Client: The target is a bacterial zinc finger DksA/TraR C4-type domain-containing protein.

Target sequence: MDKKTLSRFKKNLLKEREQIVGEVKQTYVSSQEMGQDGTQDIGDEAANIYNKQILLSLNESERMRLHEVDEALDRIGSGAYGICEECGEPISLKRLEVRPVAKYCVACLSKMEKGKL

Starting minibinder: SEEEKLLKEYIELAEAAMEIFYNAIKALGEKKSDKELLEIMVFLTWLVLEKQPVFRKLSKYSDMQKEYIIVKRFEKFLKERQ

The two are predicted to dock like this:
């Protein structure tokens, strides 16, 4: 996959990530801004608590979407994006255009048992 | 249950979309392998379903699980028409 196409997928994934957390984040941040202001030096524990509060405000589908987006971004960072995790074959660009978080080609998805998903 | 009703609605919409797209593909007369047909049918059906209100209401299922349902329903759809 060329660098331009990969950059476009990364940009769109980051935008989707902001849509998932940005709407919820704005609601919670508005109600909690005075507790978070000036706390950037708290370190990993404060960031961990903040991330947990975002996750608790998402419904199950939104949490699963966020996880899928973050896994896709990790695959871009590691150079594995667009490769089926089951068979190792390329995932078609048409499939990735519609399902940028896809980690299986359709053939492998077809062979999977419901319980693995 | 409400989730069962939503799932039934999702599947009914998927099968309705499959009927339309399958008939269109057959009318075009193009020869496709089973693999090619599965890929394009899953692609087209997904594009329709992701825009439907039931898609977001079905919140107990991940997007991957919703796609898996399309895959398995199309396989069943094909067997019924062979």
């Amino acid at each position: 996959m060329d660098k331009k196409t990969l950059s476009r997928f990364k940009k769109n994934l980051l935008k989707e990530r902001e849509q998932i957390v940005g709407e919820v984040k704005q609601t919670y941040v508005s109600s909690q801004e005075m507790g978070q202001d000036g706390t950037q030096d708290i370190g990993d524990e404060a960031a961990n608590i903040y991330n947990k509060q975002i996750l608790l405000s998402l419904n199950e589908s939104e949490r699963m979407r966020l996880h899928e987006v973050d896994e896709a971004l990790d695959r871009i960072g590691s150079g594995a994006y667009g490769i089926c995790e089951e068979c190792g074959e390329p995932i078609s660009l048409k499939r990735l255009e519609v399902r940028p978080v896809a980690k299986y080609c359709v053939a492998c998805l077809s062979k999977m048992e419901k319980g693995k998903l | 249950s409400e989730e069962e009703k939503l799932l039934k609605e999702y599947i009914e919409l998927a099968e309705a979309a499959m009927e339309i797209f399958y008939n269109a593909i057959k009318a075009l007369g193009e020869k496709k392998s089973d693999k090619e047909l599965l890929e394009i049918m899953v692609f087209l059906t997904w594009l329709v379903l992701e825009k439907q209100p039931v898609f977001r209401k079905l919140s107990k299922y991940s997007d991957m699980q919703k796609e898996y349902i399309i895959v398995k329903r199309f396989e069943k759809f094909l067997k019924e028409r062979q």

Consultant: The structures here are modeled, so every effect on binding is a prediction rather than a measurement.

Client: The first step combines F43R, D63V and E67M. Binder Phe43 rests against target Lys94 and Val98, Asp63 sits near the like-charged target Glu68, and Glu67 forms salt bridges with target Arg95 and Arg99 while touching Leu109. What happens?

Consultant: The variant ranks far worse than the start, which remains the running best. It has no reliable predicted placement on the target. Losing the salt bridges and adding an arginine beside a basic patch are plausible causes, but the mutations cannot be judged separately here.

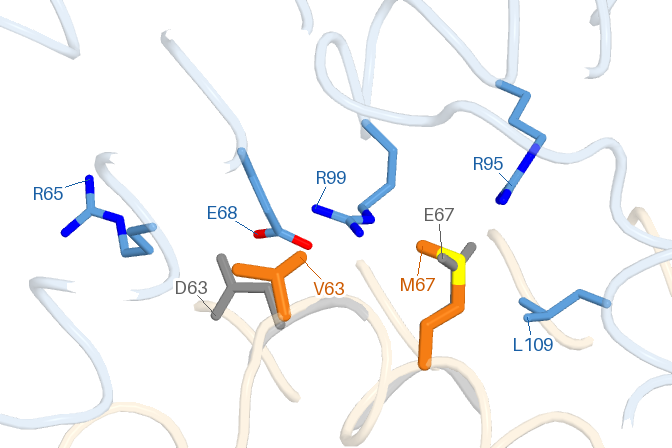
E67M and D63V overlaid on the earlier design's pose near target Arg65, Glu68, Arg95 and Arg99, with old side chains gray, new ones orange and target residues blue. Each close-up shows one of several predicted models, with close polar atoms joined by dashes; only those that persist from model to model count as bonds in the text.

Client: What about L38M, S62M and M64Y? Binder Leu38 touches target Val106, binder Ser62 touches target Met64, and the binder's own Met64 lies against target Tyr104 and Leu117.

Consultant: This set scores far below the start and is dropped. No dependable bound arrangement emerges. Bulkier side chains at binder positions 62 and 64 may crowd the interface, though no single mutation can be blamed.

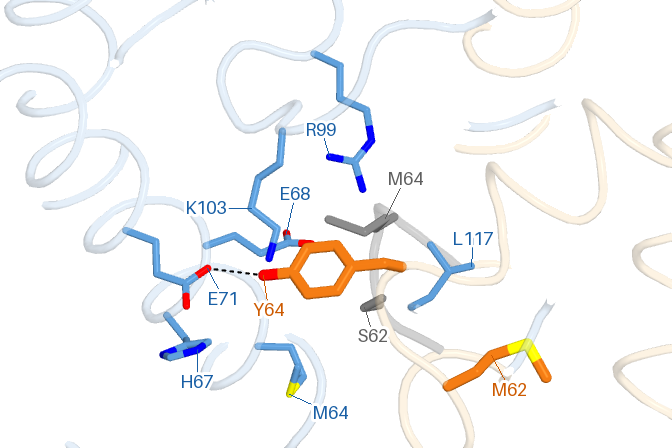
Binder M64Y and S62M near target Met64, Glu68, Lys103 and Leu117.

Client: And E67Y alone, replacing the helix 4 glutamate that pairs with target Arg95 and Arg99?

Consultant: Predicted affinity decreases sharply, so Glu67 stays. The binder's placement becomes uncertain. Tyrosine is large and neutral, which suggests that these arginines need a compact, negatively charged partner.

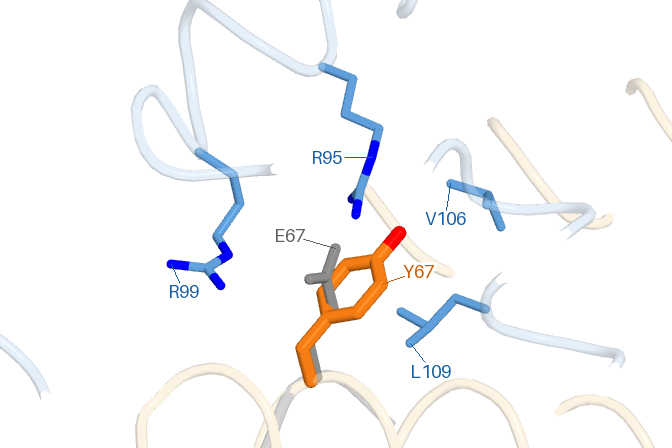
E67Y overlaid on the earlier design's pose beside target Arg95, Arg99 and Leu109.

Client: Further along helix 4, Lys72 hydrogen-bonds to the backbone of target Ser110. How does K72Q fare?

Consultant: It ranks worse and is not kept. Glutamine preserves that hydrogen bond, and binder Gln65 gains one to the backbone of target Leu117, so the contacts do not explain the decline.

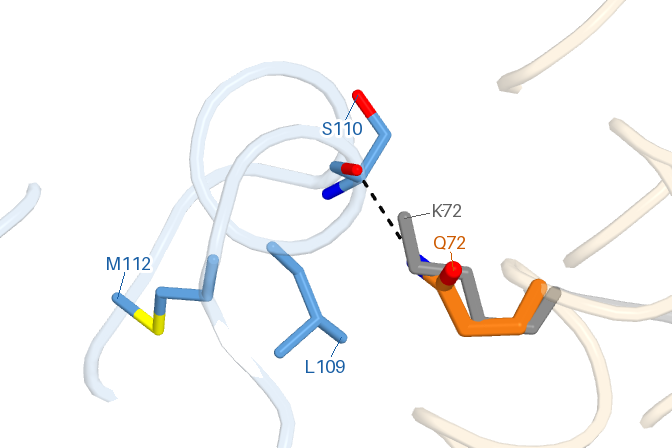
K72Q beside target Leu109, Ser110 and Met112.

Client: Binder Tyr68 nestles among target Leu109, Met112, Lys114 and Leu117, hydrogen-bonding to the backbones of Met112 and Lys114. What does Y68Q do?

Consultant: It is expected to hurt greatly, and the start remains the running best. The modeled complex is too uncertain to assign contacts. Glutamine can form hydrogen bonds, but it probably cannot replace a ring that covers nonpolar surface while holding a hydroxyl within reach of the target backbone.

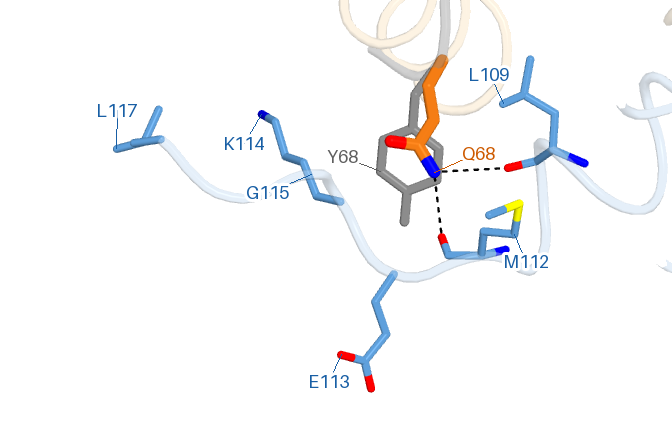
Y68Q among target Leu109, Met112, Lys114 and Leu117.

Client: The next step combines Q65K, V71A and E75K in helix 4. Gln65 grazes target Leu117, Val71 sits against target Leu109 and Ser110, and Glu75 hydrogen-bonds to that serine.

Consultant: Together they rank far worse and are discarded. There is no trustworthy docking to inspect. Alanine may leave a gap, and the added lysines may suit this basic surface poorly, but their effects are entangled.

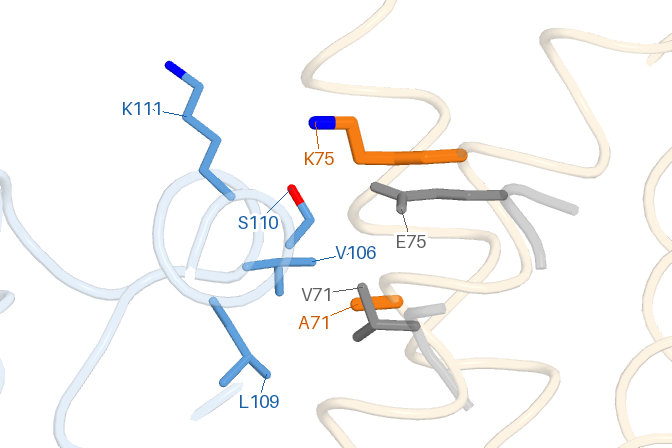
V71A and E75K near target Leu109, Ser110 and Lys111.

Client: Binder Tyr61, in the loop before helix 4, only brushes target Ser61 and Met64. What about Y61I?

Consultant: Predicted affinity increases, making this the running best. Isoleucine has just a glancing contact with target Met64, so the contacts offer little explanation. The smaller, branched side chain might help the loop settle.

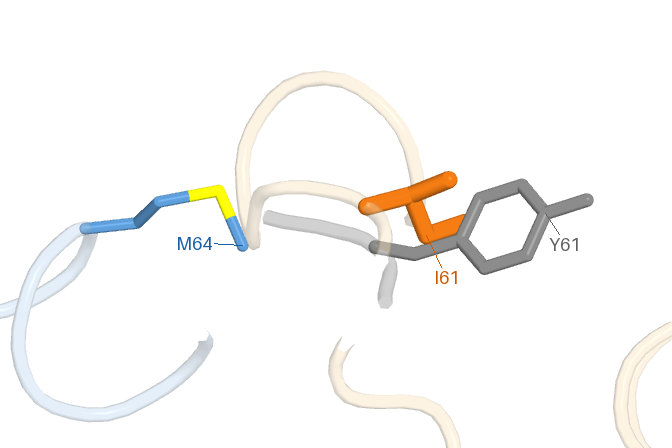
Y61I beside target Met64.

Client: With Ile61 in place, binder Met64 touches target Lys103, Tyr104 and Leu117. How does M64E compare?

Consultant: It scores far below the running best, so methionine stays. Glutamate still meets target Tyr104 and Leu117 but loses Lys103, while binder Gln65 gains a hydrogen bond to the backbone of target Leu117. In this design, placing a charge against largely nonpolar neighbors may be costly.

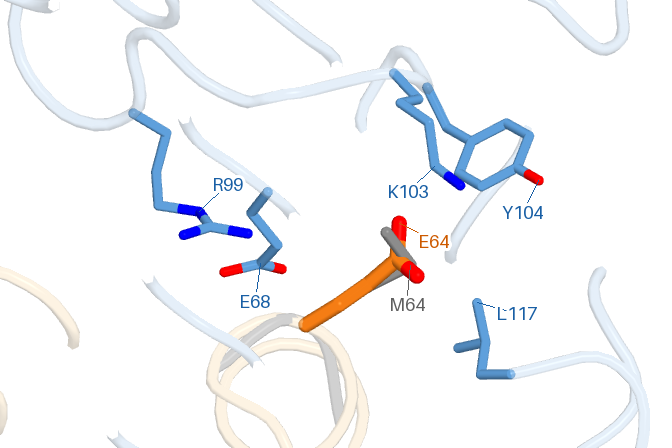
Binder M64E near target Lys103, Tyr104 and Leu117.

Client: Phe55, in binder helix 3, has no consistent contact with the target. What follows from F55K?

Consultant: A large decrease in predicted affinity, and the mutation is dropped. The binder no longer has a well-defined position on the target. Direct contacts cannot account for this; phenylalanine may support the binder's own fold in a way that lysine cannot.

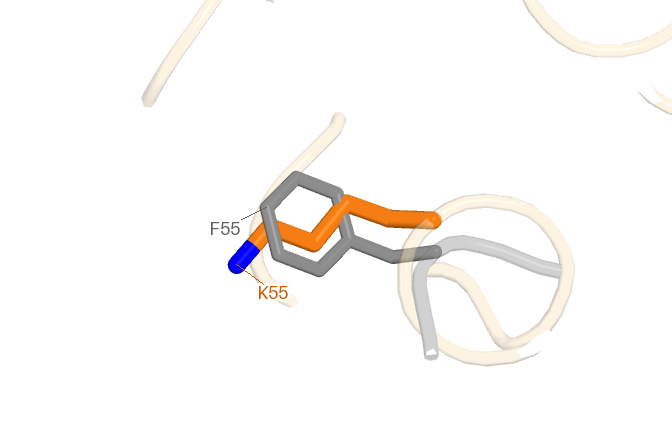
F55K, with no target residue close enough to draw.

Client: In the same helix, Arg56 lies against target Arg65, bringing positive charges together. How about R56M?

Consultant: That ranks worse, and Arg56 is retained. Methionine keeps the contact with target Arg65 and removes the like-charge pairing, which leaves the result unexplained. Removing an apparent repulsion does not guarantee a gain.

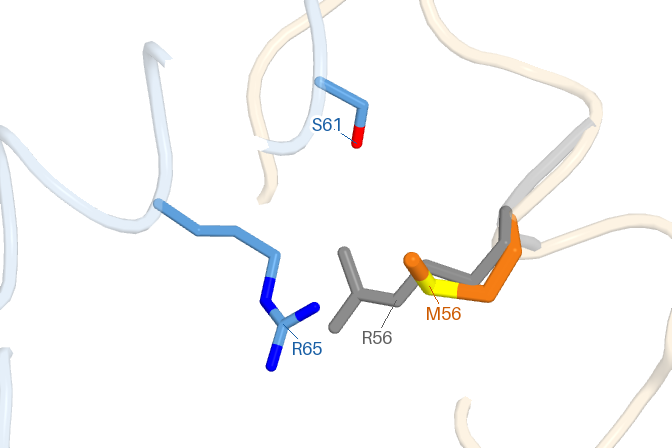
R56M near target Ser61 and Arg65.

Client: Now come F43I, S59N and D63E. Binder Phe43 touches target Lys94 and Val98, loop residue Ser59 shares a backbone-to-backbone hydrogen bond with target Ser61, and binder Asp63 is near target Glu68.

Consultant: This combination scores above the Y61I design and becomes the running best. Ile43 keeps the old contacts and adds target Arg95, while Asn59 preserves the backbone bond. Glu63 remains near target Glu68, but now lies against target Arg65 and forms salt bridges with it and Arg99. Binder Arg56 also loses its like-charge encounter with target Arg65. Glutamate's extra reach toward the arginines is a plausible benefit, although no variant isolates it.

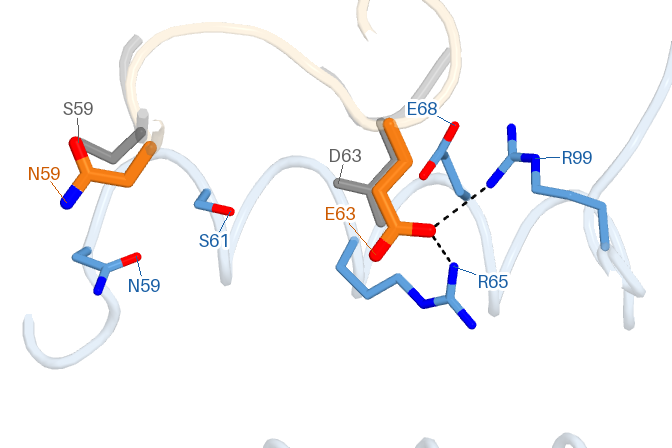
D63E and S59N near target Ser61, Arg65, Glu68 and Arg99.

Client: On that design, what do A17V, A27E and E67D do? Both alanines are in helix 1, without stable target contacts. Glu67 bridges target Arg95 and Arg99 and touches Leu109.

Consultant: The variant ranks about the same and is not adopted. Val17 and Glu27 make no lasting target contacts. Asp67 keeps the salt bridges and leans on target Arg99 instead of Leu109, and binder Glu75 gains packing against target Ser110. Alongside the methionine and tyrosine variants, this suggests that charge matters more than exact length at position 67.

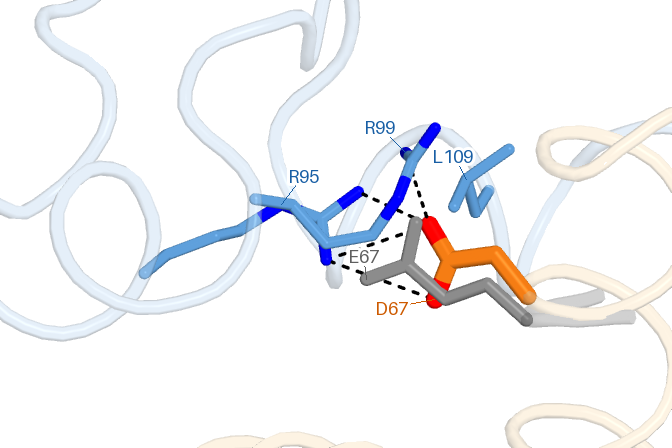
E67D beside target Arg95, Arg99 and Leu109.

Client: M64E comes up again, now on the running best with Ile43, Asn59 and Glu63. The methionine still touches target Lys103, Tyr104 and Leu117.

Consultant: This time predicted affinity is essentially unchanged, and binder Met64 stays. Glutamate touches target Tyr104 and Leu117, and its backbone hydrogen-bonds to target Glu68 despite their like charges. That bond, or the neighboring Glu63 salt bridges, may offset the earlier cost. A mutation's effect can depend on the surrounding sequence.

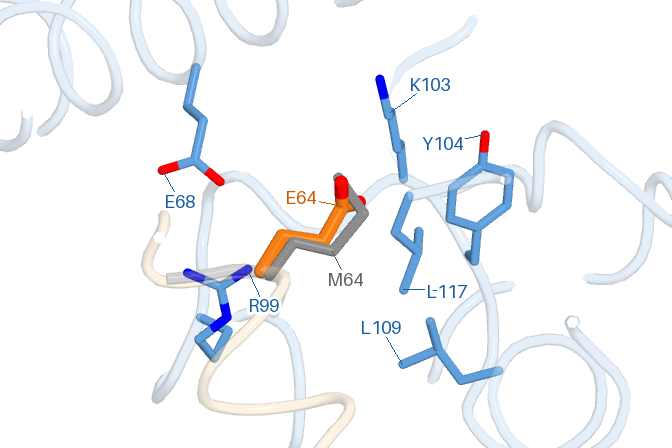
Binder M64E near target Glu68, Tyr104 and Leu117.

Client: What about K32L, at a binder loop position with no regular target contact?

Consultant: It scores level with the running best and is left out. Leucine does not engage the target either, which probably explains the indifference.

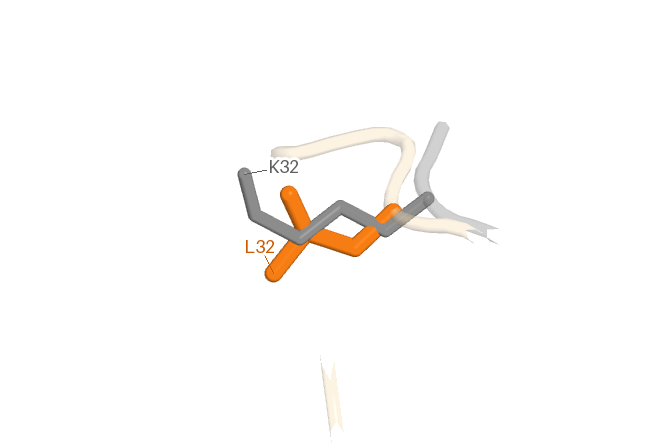
K32L, with no target residue near enough to show.

Client: And K5E? Lys5, in binder helix 1, also lacks a steady partner on the target.

Consultant: The ranking hardly moves, so Lys5 remains. Glutamate finds no partner either, suggesting that this charge reversal lies too far from the interface to matter.

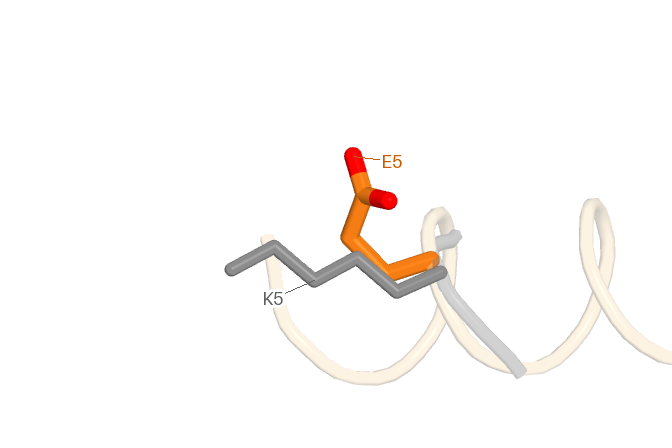
K5E, with no target residue within drawing range.

Client: Lys35, in binder helix 2, makes no persistent target contact. How does K35E do?

Consultant: It is expected neither to help nor to hurt, and is not carried forward. Glu35 reaches target Ala107, while binder Gln65 loses its contact with target Leu117. These changes may cancel, or both may be minor.

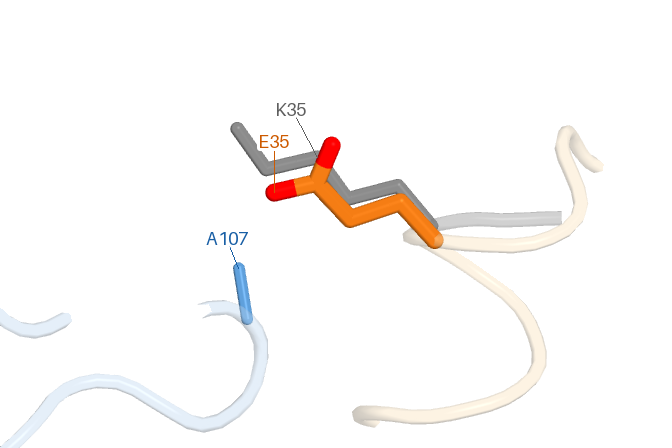
K35E beside target Ala107.

Client: One turn along, binder Glu39 hydrogen-bonds to target Ser92. What does E39D change?

Consultant: Predicted affinity decreases, so glutamate is kept. Aspartate maintains the hydrogen bond, but binder Val71 loses contact with target Leu109. The shorter side chain may make the binder shift, loosening its fit elsewhere.

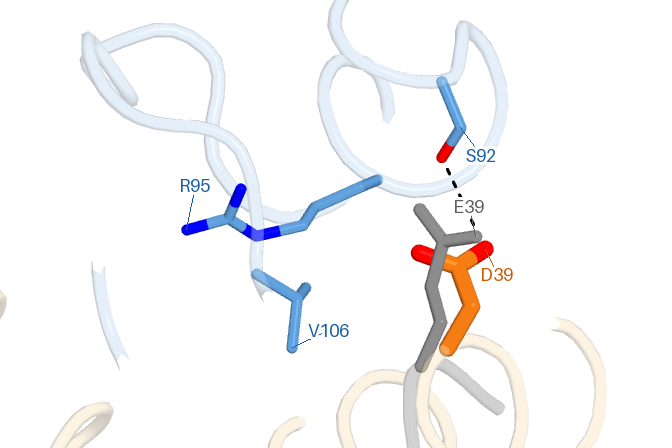
E39D near target Ser92, Arg95 and Val106.

Client: Back in helix 4, Glu75 hydrogen-bonds to target Ser110. What about E75L?

Consultant: It ranks about even, leaving the running best unchanged. Leucine rests against target Ser110 without the hydrogen bond, and binder Gln65 loses touch with target Leu117. That bond appears replaceable by simple packing.

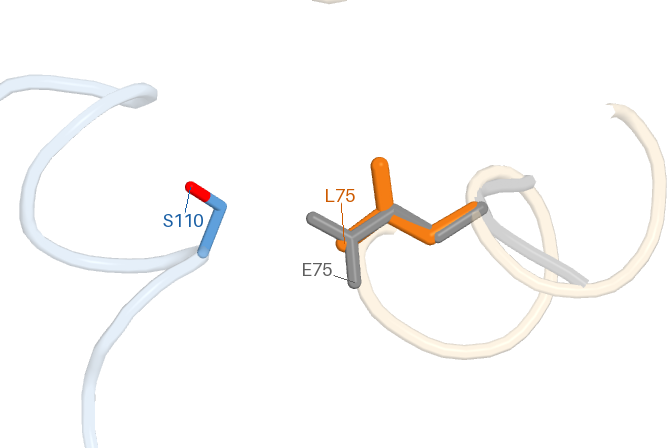
E75L beside target Ser110.

Client: Which design is best overall?

Consultant: The one carrying F43I, S59N, Y61I and D63E. It ranks far better than the start, and its interface is predicted with confidence.

Final sequence: SEEEKLLKEYIELAEAAMEIFYNAIKALGEKKSDKELLEIMVILTWLVLEKQPVFRKLNKISEMQKEYIIVKRFEKFLKERQ

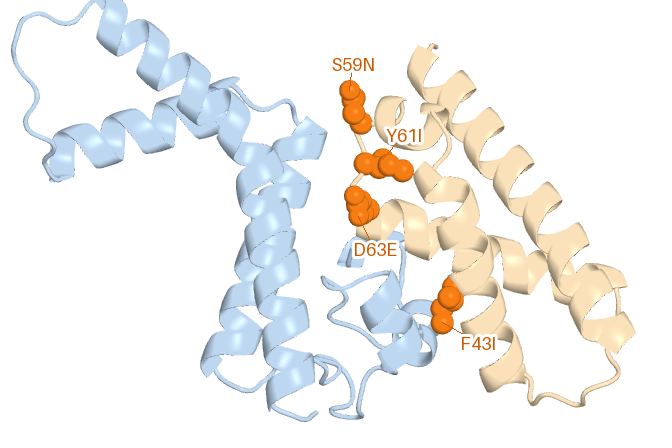
The whole final complex, with the target pale blue, the binder pale orange and side chains that differ from the start as orange spheres.

Client: What does this target want from a binder?

Consultant: The predictions favor acidic side chains facing the target's arginines: glutamate or aspartate at binder position 67 for Arg95 and Arg99, and glutamate at 63 for Arg65 and Arg99. Glu63 is supported only together with Ile43 and Asn59, whereas Ile61 is expected to help on its own.

They also favor nonpolar packing around those charges. Binder Tyr68 covers target Leu109, Met112, Lys114 and Leu117 while bonding to the backbone, with binder Met64 and Val71 on either side. From helix 2, Ile43, Trp46 and Leu47 gather around target Val98, and binder Leu38 meets target Val106. In the binder's loop, Asn59 pairs its backbone with target Ser61, and Lys60 forms a salt bridge with target Glu60.

The predictions argue against removing the charge at binder position 67, swapping Tyr68 or Lys72 for glutamine, shortening Glu39, or replacing Arg56 with methionine. Glutamate at 64 is tolerated in only one of the backgrounds tried. Positions 5, 32, 35 and 75 look more forgiving, but a lack of target contacts does not make a residue free to change: Phe55 is strongly favored over lysine, probably because it supports the fold that presents the interface.